# Mutating a minibinder against a DUF924 family protein

A tyrosine stood at the rim of an alanine-rich patch on the target, a DUF924 family protein from Alphaproteobacteria. The surrounding site was mostly helical, mixing hydrophobic side chains with polar and charged ones. The binder was a minibinder of 87 residues.

Target sequence: MSDFIGYIEALALRNSQPAEEQSRAPALADRAFNMRLREALAGSDEAAAIIRFWREAGPTRWFAKEAEFDRAFRERFLTSHKAAARGELLDWTVSPEKTLALILLLDQFPRNAFRGTPRVYETDALALGVARAAINAGYDLKGPADLKLFFYLPFAHSERLADQEQSVELARRLGEPSLSHAKGHRDIIRRFGRFPHRNWILARAMTEDEQRFLDEGGFAG

Starting binder: MSLEAYREFIKSVKERGEVSYSEMLEFLRKNFDINADIEVVLESIRKIGKEFGLPDKFIEFTQNLYKSMPDLAAELLLRRIVAKALQ

Backbone model:
């Protein structure tokens, strides 16, 4: 719900430009806006580029913490991530493959590009909303089969138990090791209601039980 | 969400061959009510999407997005229809 209010506030801010700036800027802004609308229909090479980049990285890099890979991902796609975060790339959702590219920009890109900062999680709610709508419309069945996991990971990243339960059910479609990973995430949320390793990043007070979990080698991200 | 309102707006967009972002947001403010009965809105999305030739799976996606992100879904629907009209 807070993501919805945040989106409304962002939209309101975009429309509060001073009248004088509106009168000087409208023709240029309208041309750029109309060009973006037309480009969305013509098909964007950017979605394909993201899919190709992620596919070429492969499982070894998807789950590793490699500074050079993180830098390459950030440098190439930061502008696209920012556009995705503002809702400007939602037209990609006409296609299952482009929808997956959008989910990667919202869910995976921040985990590489903003590692260790609160920005990692800022677009998780949008990623989950897109993923849920996509899965409910069957996009995971029509998209790139080799990347199907990434339609489901936004659910595993949620701190809501209902989303975690759905994550486990979706992971059954993939089998192991995805199923075990999803169950592990769900068990943490079932126990604590949140991921303890995020507490210091999000300035949340750590409970004694949560600290003990981490001290004993519990999941740390 | 009124199908007739969409028809009038899209006719105007086609005749002009362009649209401003401010016009689209104003249309959404006038024709979108977050407090409307969700089942009525979902049926409106279906009718409007089919009228303007959007793919069935995209209409379903949009209906599902509306359930959690209604303003975003409403903007998406209008943007897609307008983009198609400007082709």
């Amino acid at each position: 719900m807070s993501d919805f209010i945040g989106y409304i506030e962002a939209l309101a801010l975009r429309n509060s430009q001073p009248a004088e700036e509106q009168s000087r800027a409208p023709a240029l802004a309208d041309r750029a806006f109309n060009m973006r609308l037309r480009e969305a229909l013509a098909g964007s090479d950017e979605a394909a580029a993201i899919i190709r980049f992620w596919r070429e990285a492969g499982p070894t890099r998807w789950f590793a913490k490699e500074a050079e890979f993180d830098r390459a991902f950030r440098e190439r796609f930061l502008t696209s991530h920012k556009a995705a975060a503002r809702g400007e790339l939602l037209d990609w959702t006409v296609s299952p493959e482009k929808t997956l590219a959008l989910i990667l920009l919202l869910d995976q890109f921040p985990r590489n590009a903003f590692r260790g900062t609160p920005r990692v999680y800022e677009t998780d709610a949008l990623a989950l909303g897109v993923a849920r709508a996509a899965i409910n419309a069957g996009y995971d069945l029509k998209g790139p089969a080799d990347l199907k996991l990434f339609f489901y990971l936004p659910f595993a990243h949620s701190e809501r138990l209902a989303d975690q339960e759905q994550s486990v059910e979706l992971a059954r479609r993939l089998g192991e090791p995805s199923l075990s990973h999803a169950k592990g995430h769900r068990d943490i949320i079932r126990r604590f209601g949140r991921f303890p390793h995020r507490n210091w990043i999000l300035a949340r007070a750590m409970t004694e039980d949560e600290q003990r979990f981490l001290d004993e080698g519990g999941f740390a991200g | 969400m009124s199908l007739e309102a969409y028809r009038e707006f899209i006719k105007s967009v086609k005749e002009r061959g362009e649209v401003s972002y401010s016009e689209m947001l104003e249309f959404l403010r006038k024709n979108f009510d977050i407090n409307a009965d969700i089942e009525v809105v979902l049926e409106s999305i279906r009718k409007i999407g089919k009228e303007f030739g959007l793919p069935d799976k995209f209409i379903e996606f949009t209906q599902n997005l509306y359930k959690s992100m209604p303003d975003l879904a409403a903007e998406l629907l209008l943007r897609r229809i307008v983009a198609k009209a400007l082709q």

All structures and binding effects described here were computed, and none was measured at the bench. Each round mutated the incumbent, the best binder so far, and compared the variant with it.

## Round 1: V19L, R80F and K84Y

With V19L, R80F and K84Y, predicted affinity fell sharply. Binder V19, in a loop, had packed on target F33 and made a backbone hydrogen bond to target N34. In helix 5, binder R80 had rested on target V94, while binder K84 grazed target L41. All the replacements were bulkier and may have crowded the interface, but the variant could not be placed reliably enough to tell. The starting design remained the incumbent.

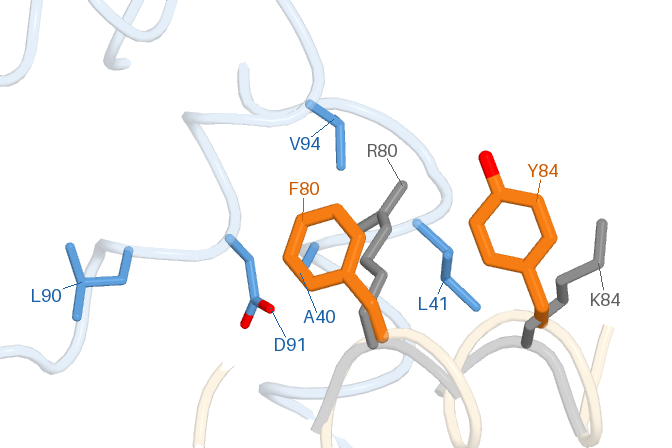
R80F and K84Y laid onto the earlier pose near target L41, D91 and V94, with old side chains gray, new ones orange and target residues blue. These views use one predicted model apiece and draw its polar contacts as dashes; some don't hold up in repeat predictions, and the text doesn't count them.

## Round 2: Y21R and F61I

The Y21R and F61I variant was expected to be a much weaker binder and was discarded. Binder Y21, in helix 2, had lain against target F33. Binder F61, in helix 4, had covered target T93, V130, A133, A134 and Y139. Small alanines leave room for a flat ring, which a shorter, branched isoleucine might fill poorly. Without a credible pose, however, the new charge at position 21 was also suspect.

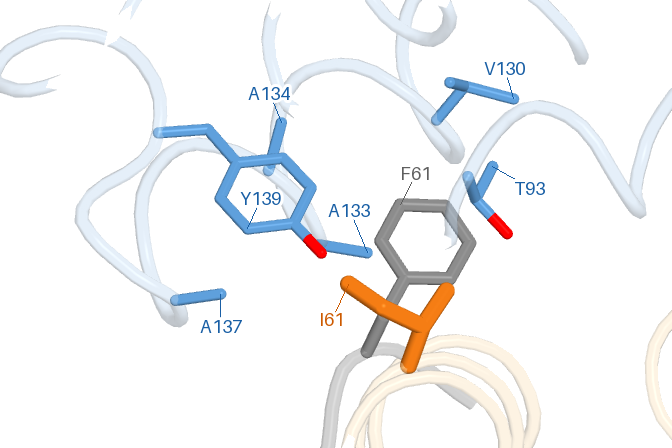
F61I among target T93, V130, A133, A134 and Y139.

## Round 3: E18R and E60A

E18R and E60A left predicted affinity about level, and neither was kept. Binder loop position 18 only brushed target N34, whichever charge it carried. In helix 4, alanine retained just a trace of the packing that E60 had made on target A137. Both side chains therefore seemed peripheral.

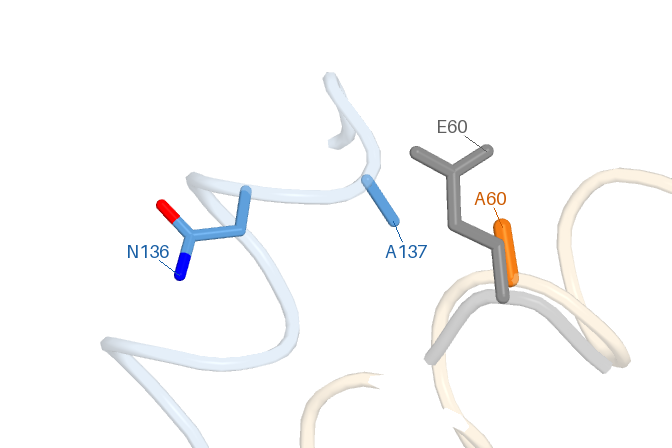
E60A beside target N136 and A137.

## Round 4: N64K, D71T and K84R

Predicted affinity dropped steeply with N64K, D71T and K84R, so the incumbent stood. Binder N64, in helix 4, had fitted against target A133 and N136, and binder D71, in helix 5, against target F4 and Y7. Binder K84 had scarcely reached target L41. A long lysine may have been hard to accommodate at position 64, though no dependable complex emerged to test that idea.

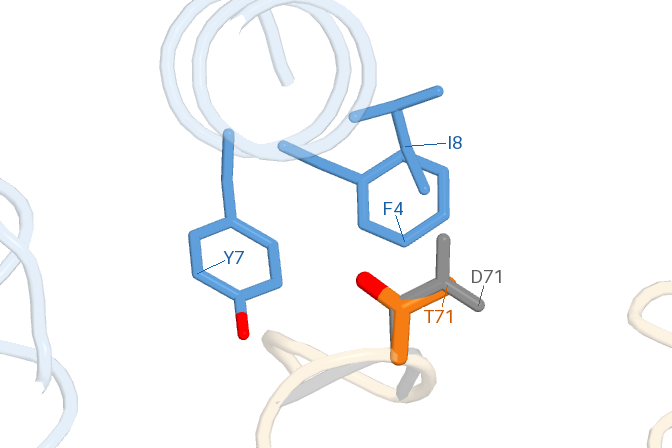
D71T laid onto the earlier pose near target F4, Y7 and I8.

## Round 5: F32Y and N64S

F32Y and N64S raised predicted affinity, and this variant became the incumbent. Binder loop residue F32 had lacked a steady partner, whereas Y32 packed on target F4. Binder S64 preserved the packing on target A133 and N136 and added a hydrogen bond to N136. A small hydroxyl-bearing side chain plausibly suited this close approach. Either mutation could have supplied the gain, which came although binder L72 lost contact with target Y7.

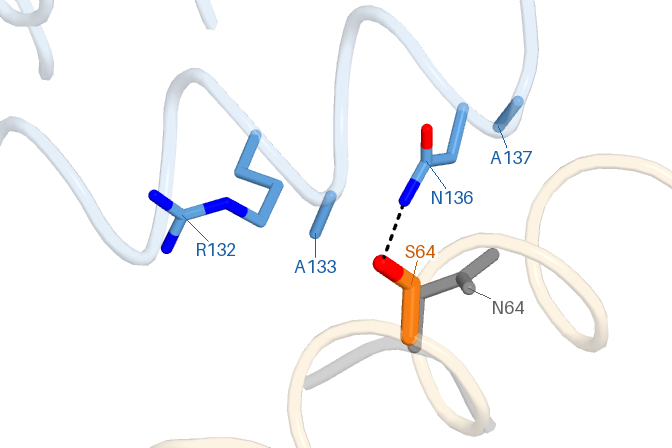
N64S near target R132, A133, N136 and A137.

## Round 6: P70Y and L72F

P70Y with L72F gave a far weaker predicted binder, which was set aside. In helix 5, binder P70 had skimmed target F4, and binder L72 had packed on target L90. The variant had no trustworthy pose. Aromatic rings might have disrupted the leucine pairing, or losing proline might have altered the start of the helix.

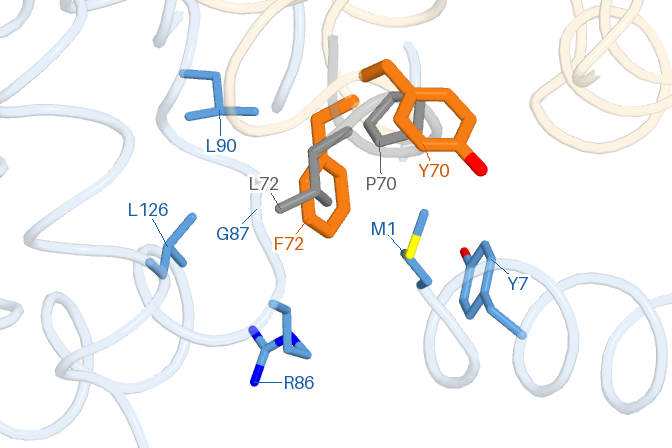
P70Y and L72F near target Y7, G87, L90 and L126.

## Round 7: L28F, E60I and F61K

L28F, E60I and F61K caused a large fall in predicted affinity and were rejected. Binder L28, in helix 2, had touched target I8, and binder E60 had touched target A137. Lysine at binder position 61 would have brought a charge to the largely nonpolar patch around target V130, A133 and A134. Stripping water from that charge would be costly, but with the docking uncertain and other mutations present, this remained an inference.

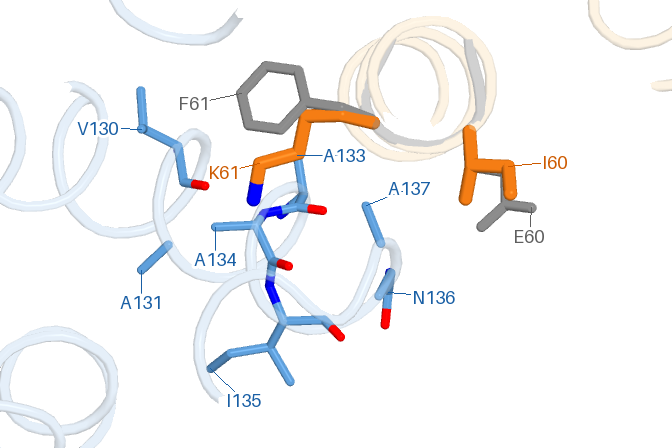
F61K and E60I laid onto the earlier pose near target V130, A133, A134 and A137.

## Round 8: K84D and L86K

After K84D and L86K, predicted affinity was much lower, and the incumbent held. In helix 5, binder K84 had been at the fringe of target L41, and the backbone of binder L86 had hydrogen-bonded to target R38. No convincing arrangement was found for the variant. Aspartate offers a leucine little nonpolar surface, and lysine might have been repelled by the arginine.

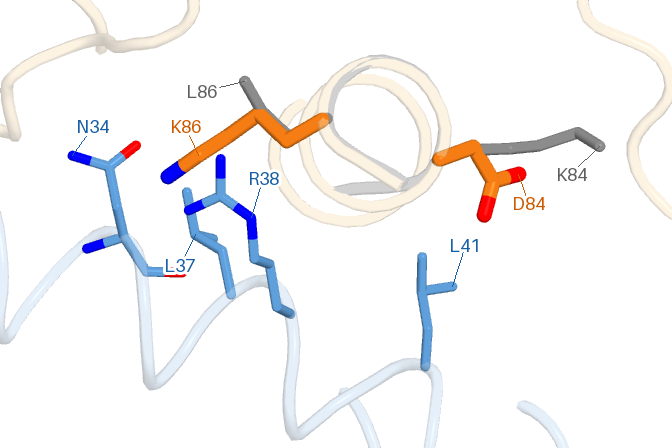
K84D and L86K laid onto the earlier pose near target L37, R38 and L41.

## Round 9: Y21Q and M69F

The Y21Q and M69F variant was expected to be a stronger binder and took over as incumbent. Binder Q21 still packed on target F33, so that contact did not require a ring. Binder loop residue M69 had lain on target L126 and G129, and F69 extended the contact to target A125. Glycine and alanine leave a helix surface open to a flat side chain. That fit offered a likely explanation, although M69F was not tested alone.

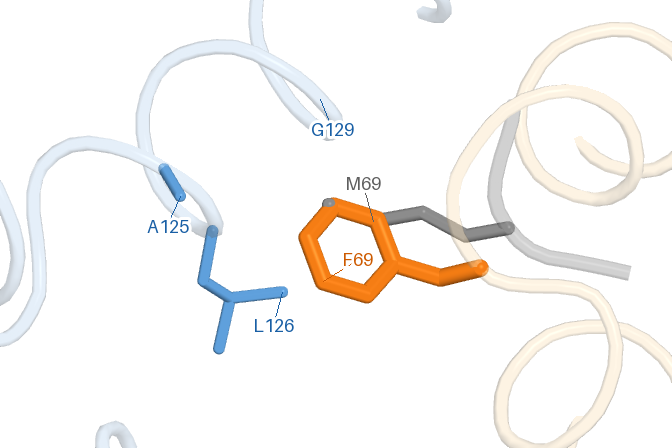
M69F against target A125, L126 and G129.

## Round 10: V19L, S64Y and R80Y

V19L, S64Y and R80Y sent predicted affinity far down and were dropped. Binder V19 had met target F33 and N34, binder S64 had hydrogen-bonded to target N136, and binder R80 had packed on target D91 and V94. The binding mode became uncertain. As in round 1, V19L accompanied an aromatic at position 80, so their effects could not be separated. Tyrosine, like lysine before it, may also have been too large for position 64.

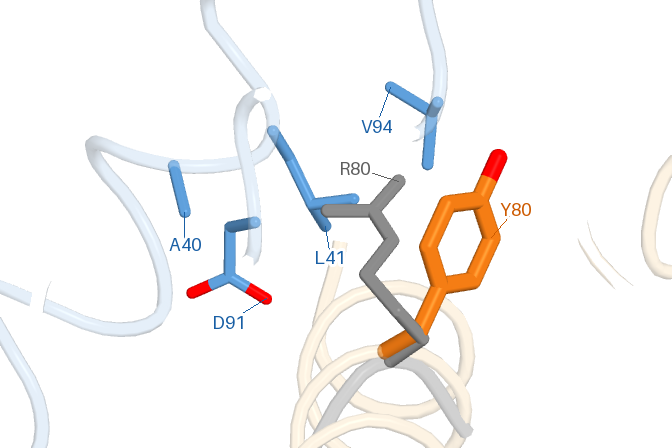
R80Y laid onto the earlier pose near target L41, D91 and V94.

## Round 11: F61N, S68L and E75F

A much weaker binder was predicted for F61N, S68L and E75F, leaving the incumbent in place. Binder S68, in helix 4, had only glanced against target R132, as had binder E75, in helix 5, against target Y7. Binder F61 had far more packing to lose, and a small polar asparagine would probably have left its patch underfilled. No reliable pose was available to confirm this.

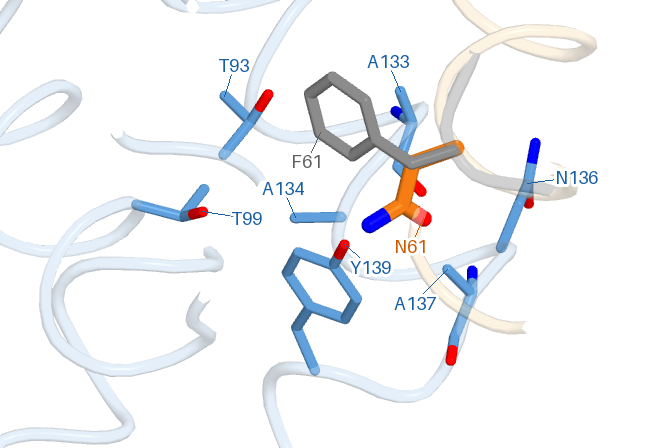
F61N laid onto the earlier pose near target T93, A133, A134 and Y139.

## Round 12: Q21D and F61W

Q21D and F61W also lowered predicted affinity greatly and were not retained. The variant could not be docked with confidence. Aspartate at binder position 21 would have put a short, charged side chain where glutamine had packed on target F33. Tryptophan kept binder position 61 aromatic but may have been too large for the space between target T93 and Y139.

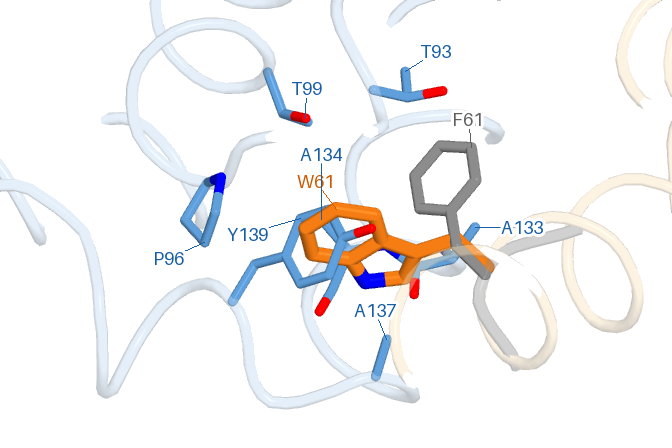
F61W laid onto the earlier pose near target T93, A133, A134 and Y139.

## Round 13: L25A, K57N and K84L

Predicted affinity rose with L25A, K57N and K84L, making this variant the incumbent. In helix 2, binder A25 gave up the contact that leucine had made with target L11. In helix 4, binder N57 packed on target Y139, which K57 had hardly reached. Binder L84 settled against target L41, and nearby binder L86 gained packing on target R38.

Leucine plausibly matched target L41 better than the charged or bulky aromatic residues tried at position 84. The credit nevertheless belonged to the mutations as a set.

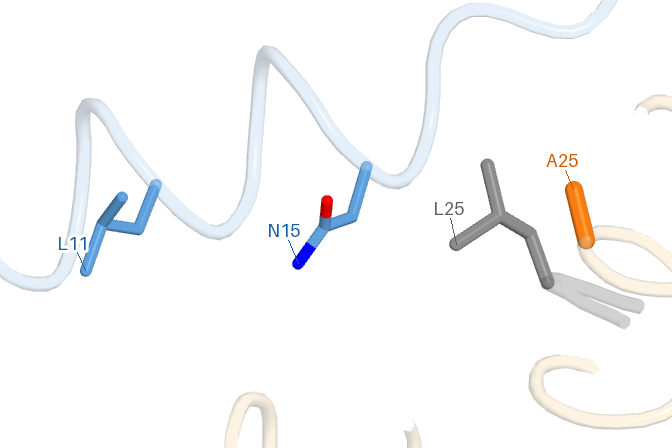
L25A near target L11 and N15.

## Round 14: M24F and D71Q

M24F and D71Q made little difference to predicted affinity and were not adopted. Binder position 24, in helix 2, packed on target F33 as either methionine or phenylalanine. Binder Q71 reached target F4 and Y7, where D71 by now had no stable contact. Why the added packing brought no benefit was unclear.

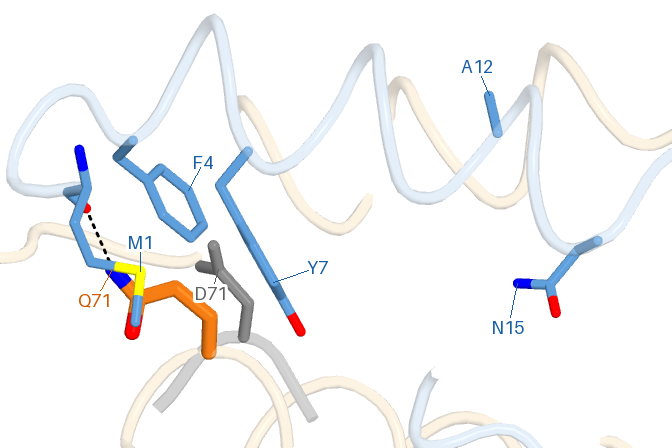
D71Q near target F4 and Y7.

## Round 15: F58Y, S68D and D71Q

With F58Y, S68D and D71Q, predicted affinity was essentially unchanged, and the incumbent stayed. Binder Y58, in helix 4, packed on target T93 and V94 as phenylalanine had. Binder D68 went beyond serine's faint contact, forming a salt bridge with target R132 and packing on target G129. Binder Q71 merely brushed target I5. Meanwhile binder F61 lost contact with target V130, possibly offsetting the new charge pair.

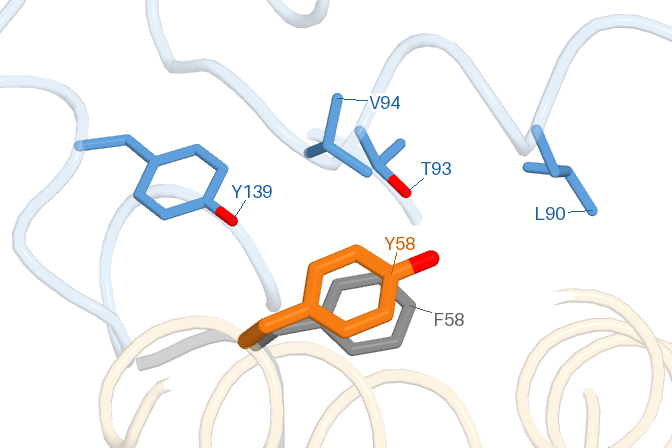
F58Y near target L90, T93, V94 and Y139.

## Round 16: F58Y and S68D

F58Y and S68D, without D71Q, again held predicted affinity steady and were not carried forward. The salt bridge to target R132 returned, and binder Y58 now hydrogen-bonded to target T93. Binder F61 exchanged target V130 for A137, and binder R80 gained target L41. Binder N57 and E60 lost their packing on target Y139 and A137, respectively.

The new polar bonds may only have repaid the lost packing and displaced water. Comparison with round 15 suggested that D71Q mattered little.

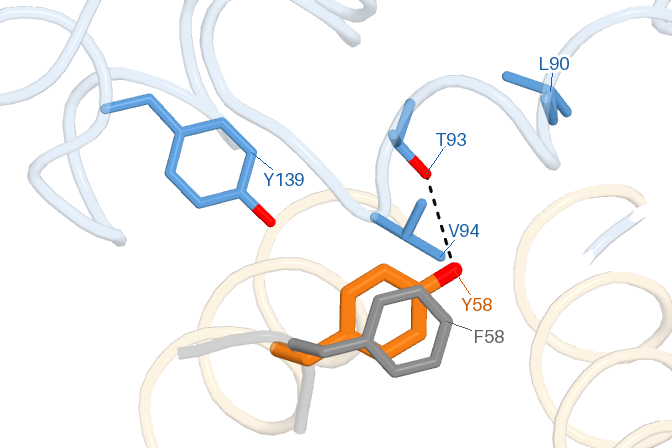
F58Y, in the variant lacking D71Q, near target T93 and V94.

## The resulting design

The incumbent from round 13 was the best overall, carrying Y21Q, L25A, F32Y, K57N, N64S, M69F and K84L. It had a confidently modelled interface and was expected to be a much stronger binder than the starting design.

Final binder: MSLEAYREFIKSVKERGEVSQSEMAEFLRKNYDINADIEVVLESIRKIGKEFGLPDNFIEFTQSLYKSFPDLAAELLLRRIVALALQ

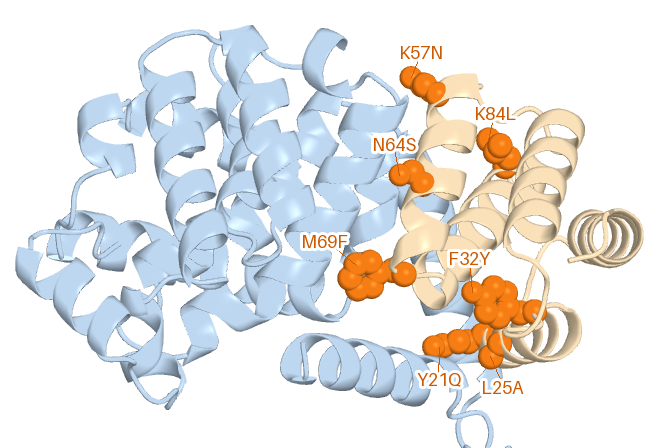
The final complex, with the target pale blue, the binder pale orange and side chains that differ from the start as orange spheres.

## What the predictions favored

The predictions favored well-fitted nonpolar packing, centered on binder F61 over target T93, V130, A133, A134 and Y139. Every variant replacing that phenylalanine fared far worse, though each carried other mutations. Nearby, the favored binder residues were asparagine at 57 against target Y139, an aromatic at 58 on target T93 and V94, serine at 64 bonding to target N136, and phenylalanine at 69 over target A125, L126 and G129.

In binder helix 5, the best design placed L72 and L76 on target L90, L84 on target L41, and L86 on target L37 and R38, while R79 formed a salt bridge with target D91. Binder V19, Q21 and M24 covered target F33, supported by backbone hydrogen bonds from binder G17 and V19 to target R38 and N34.

The changes to avoid, all inferred from combined mutations, were large side chains at binder position 64, aromatics at 72, 80 or 84, and new charges at 21, 61 or 86. Additional contacts from binder positions 68 and 71, even a salt bridge, brought no predicted gain.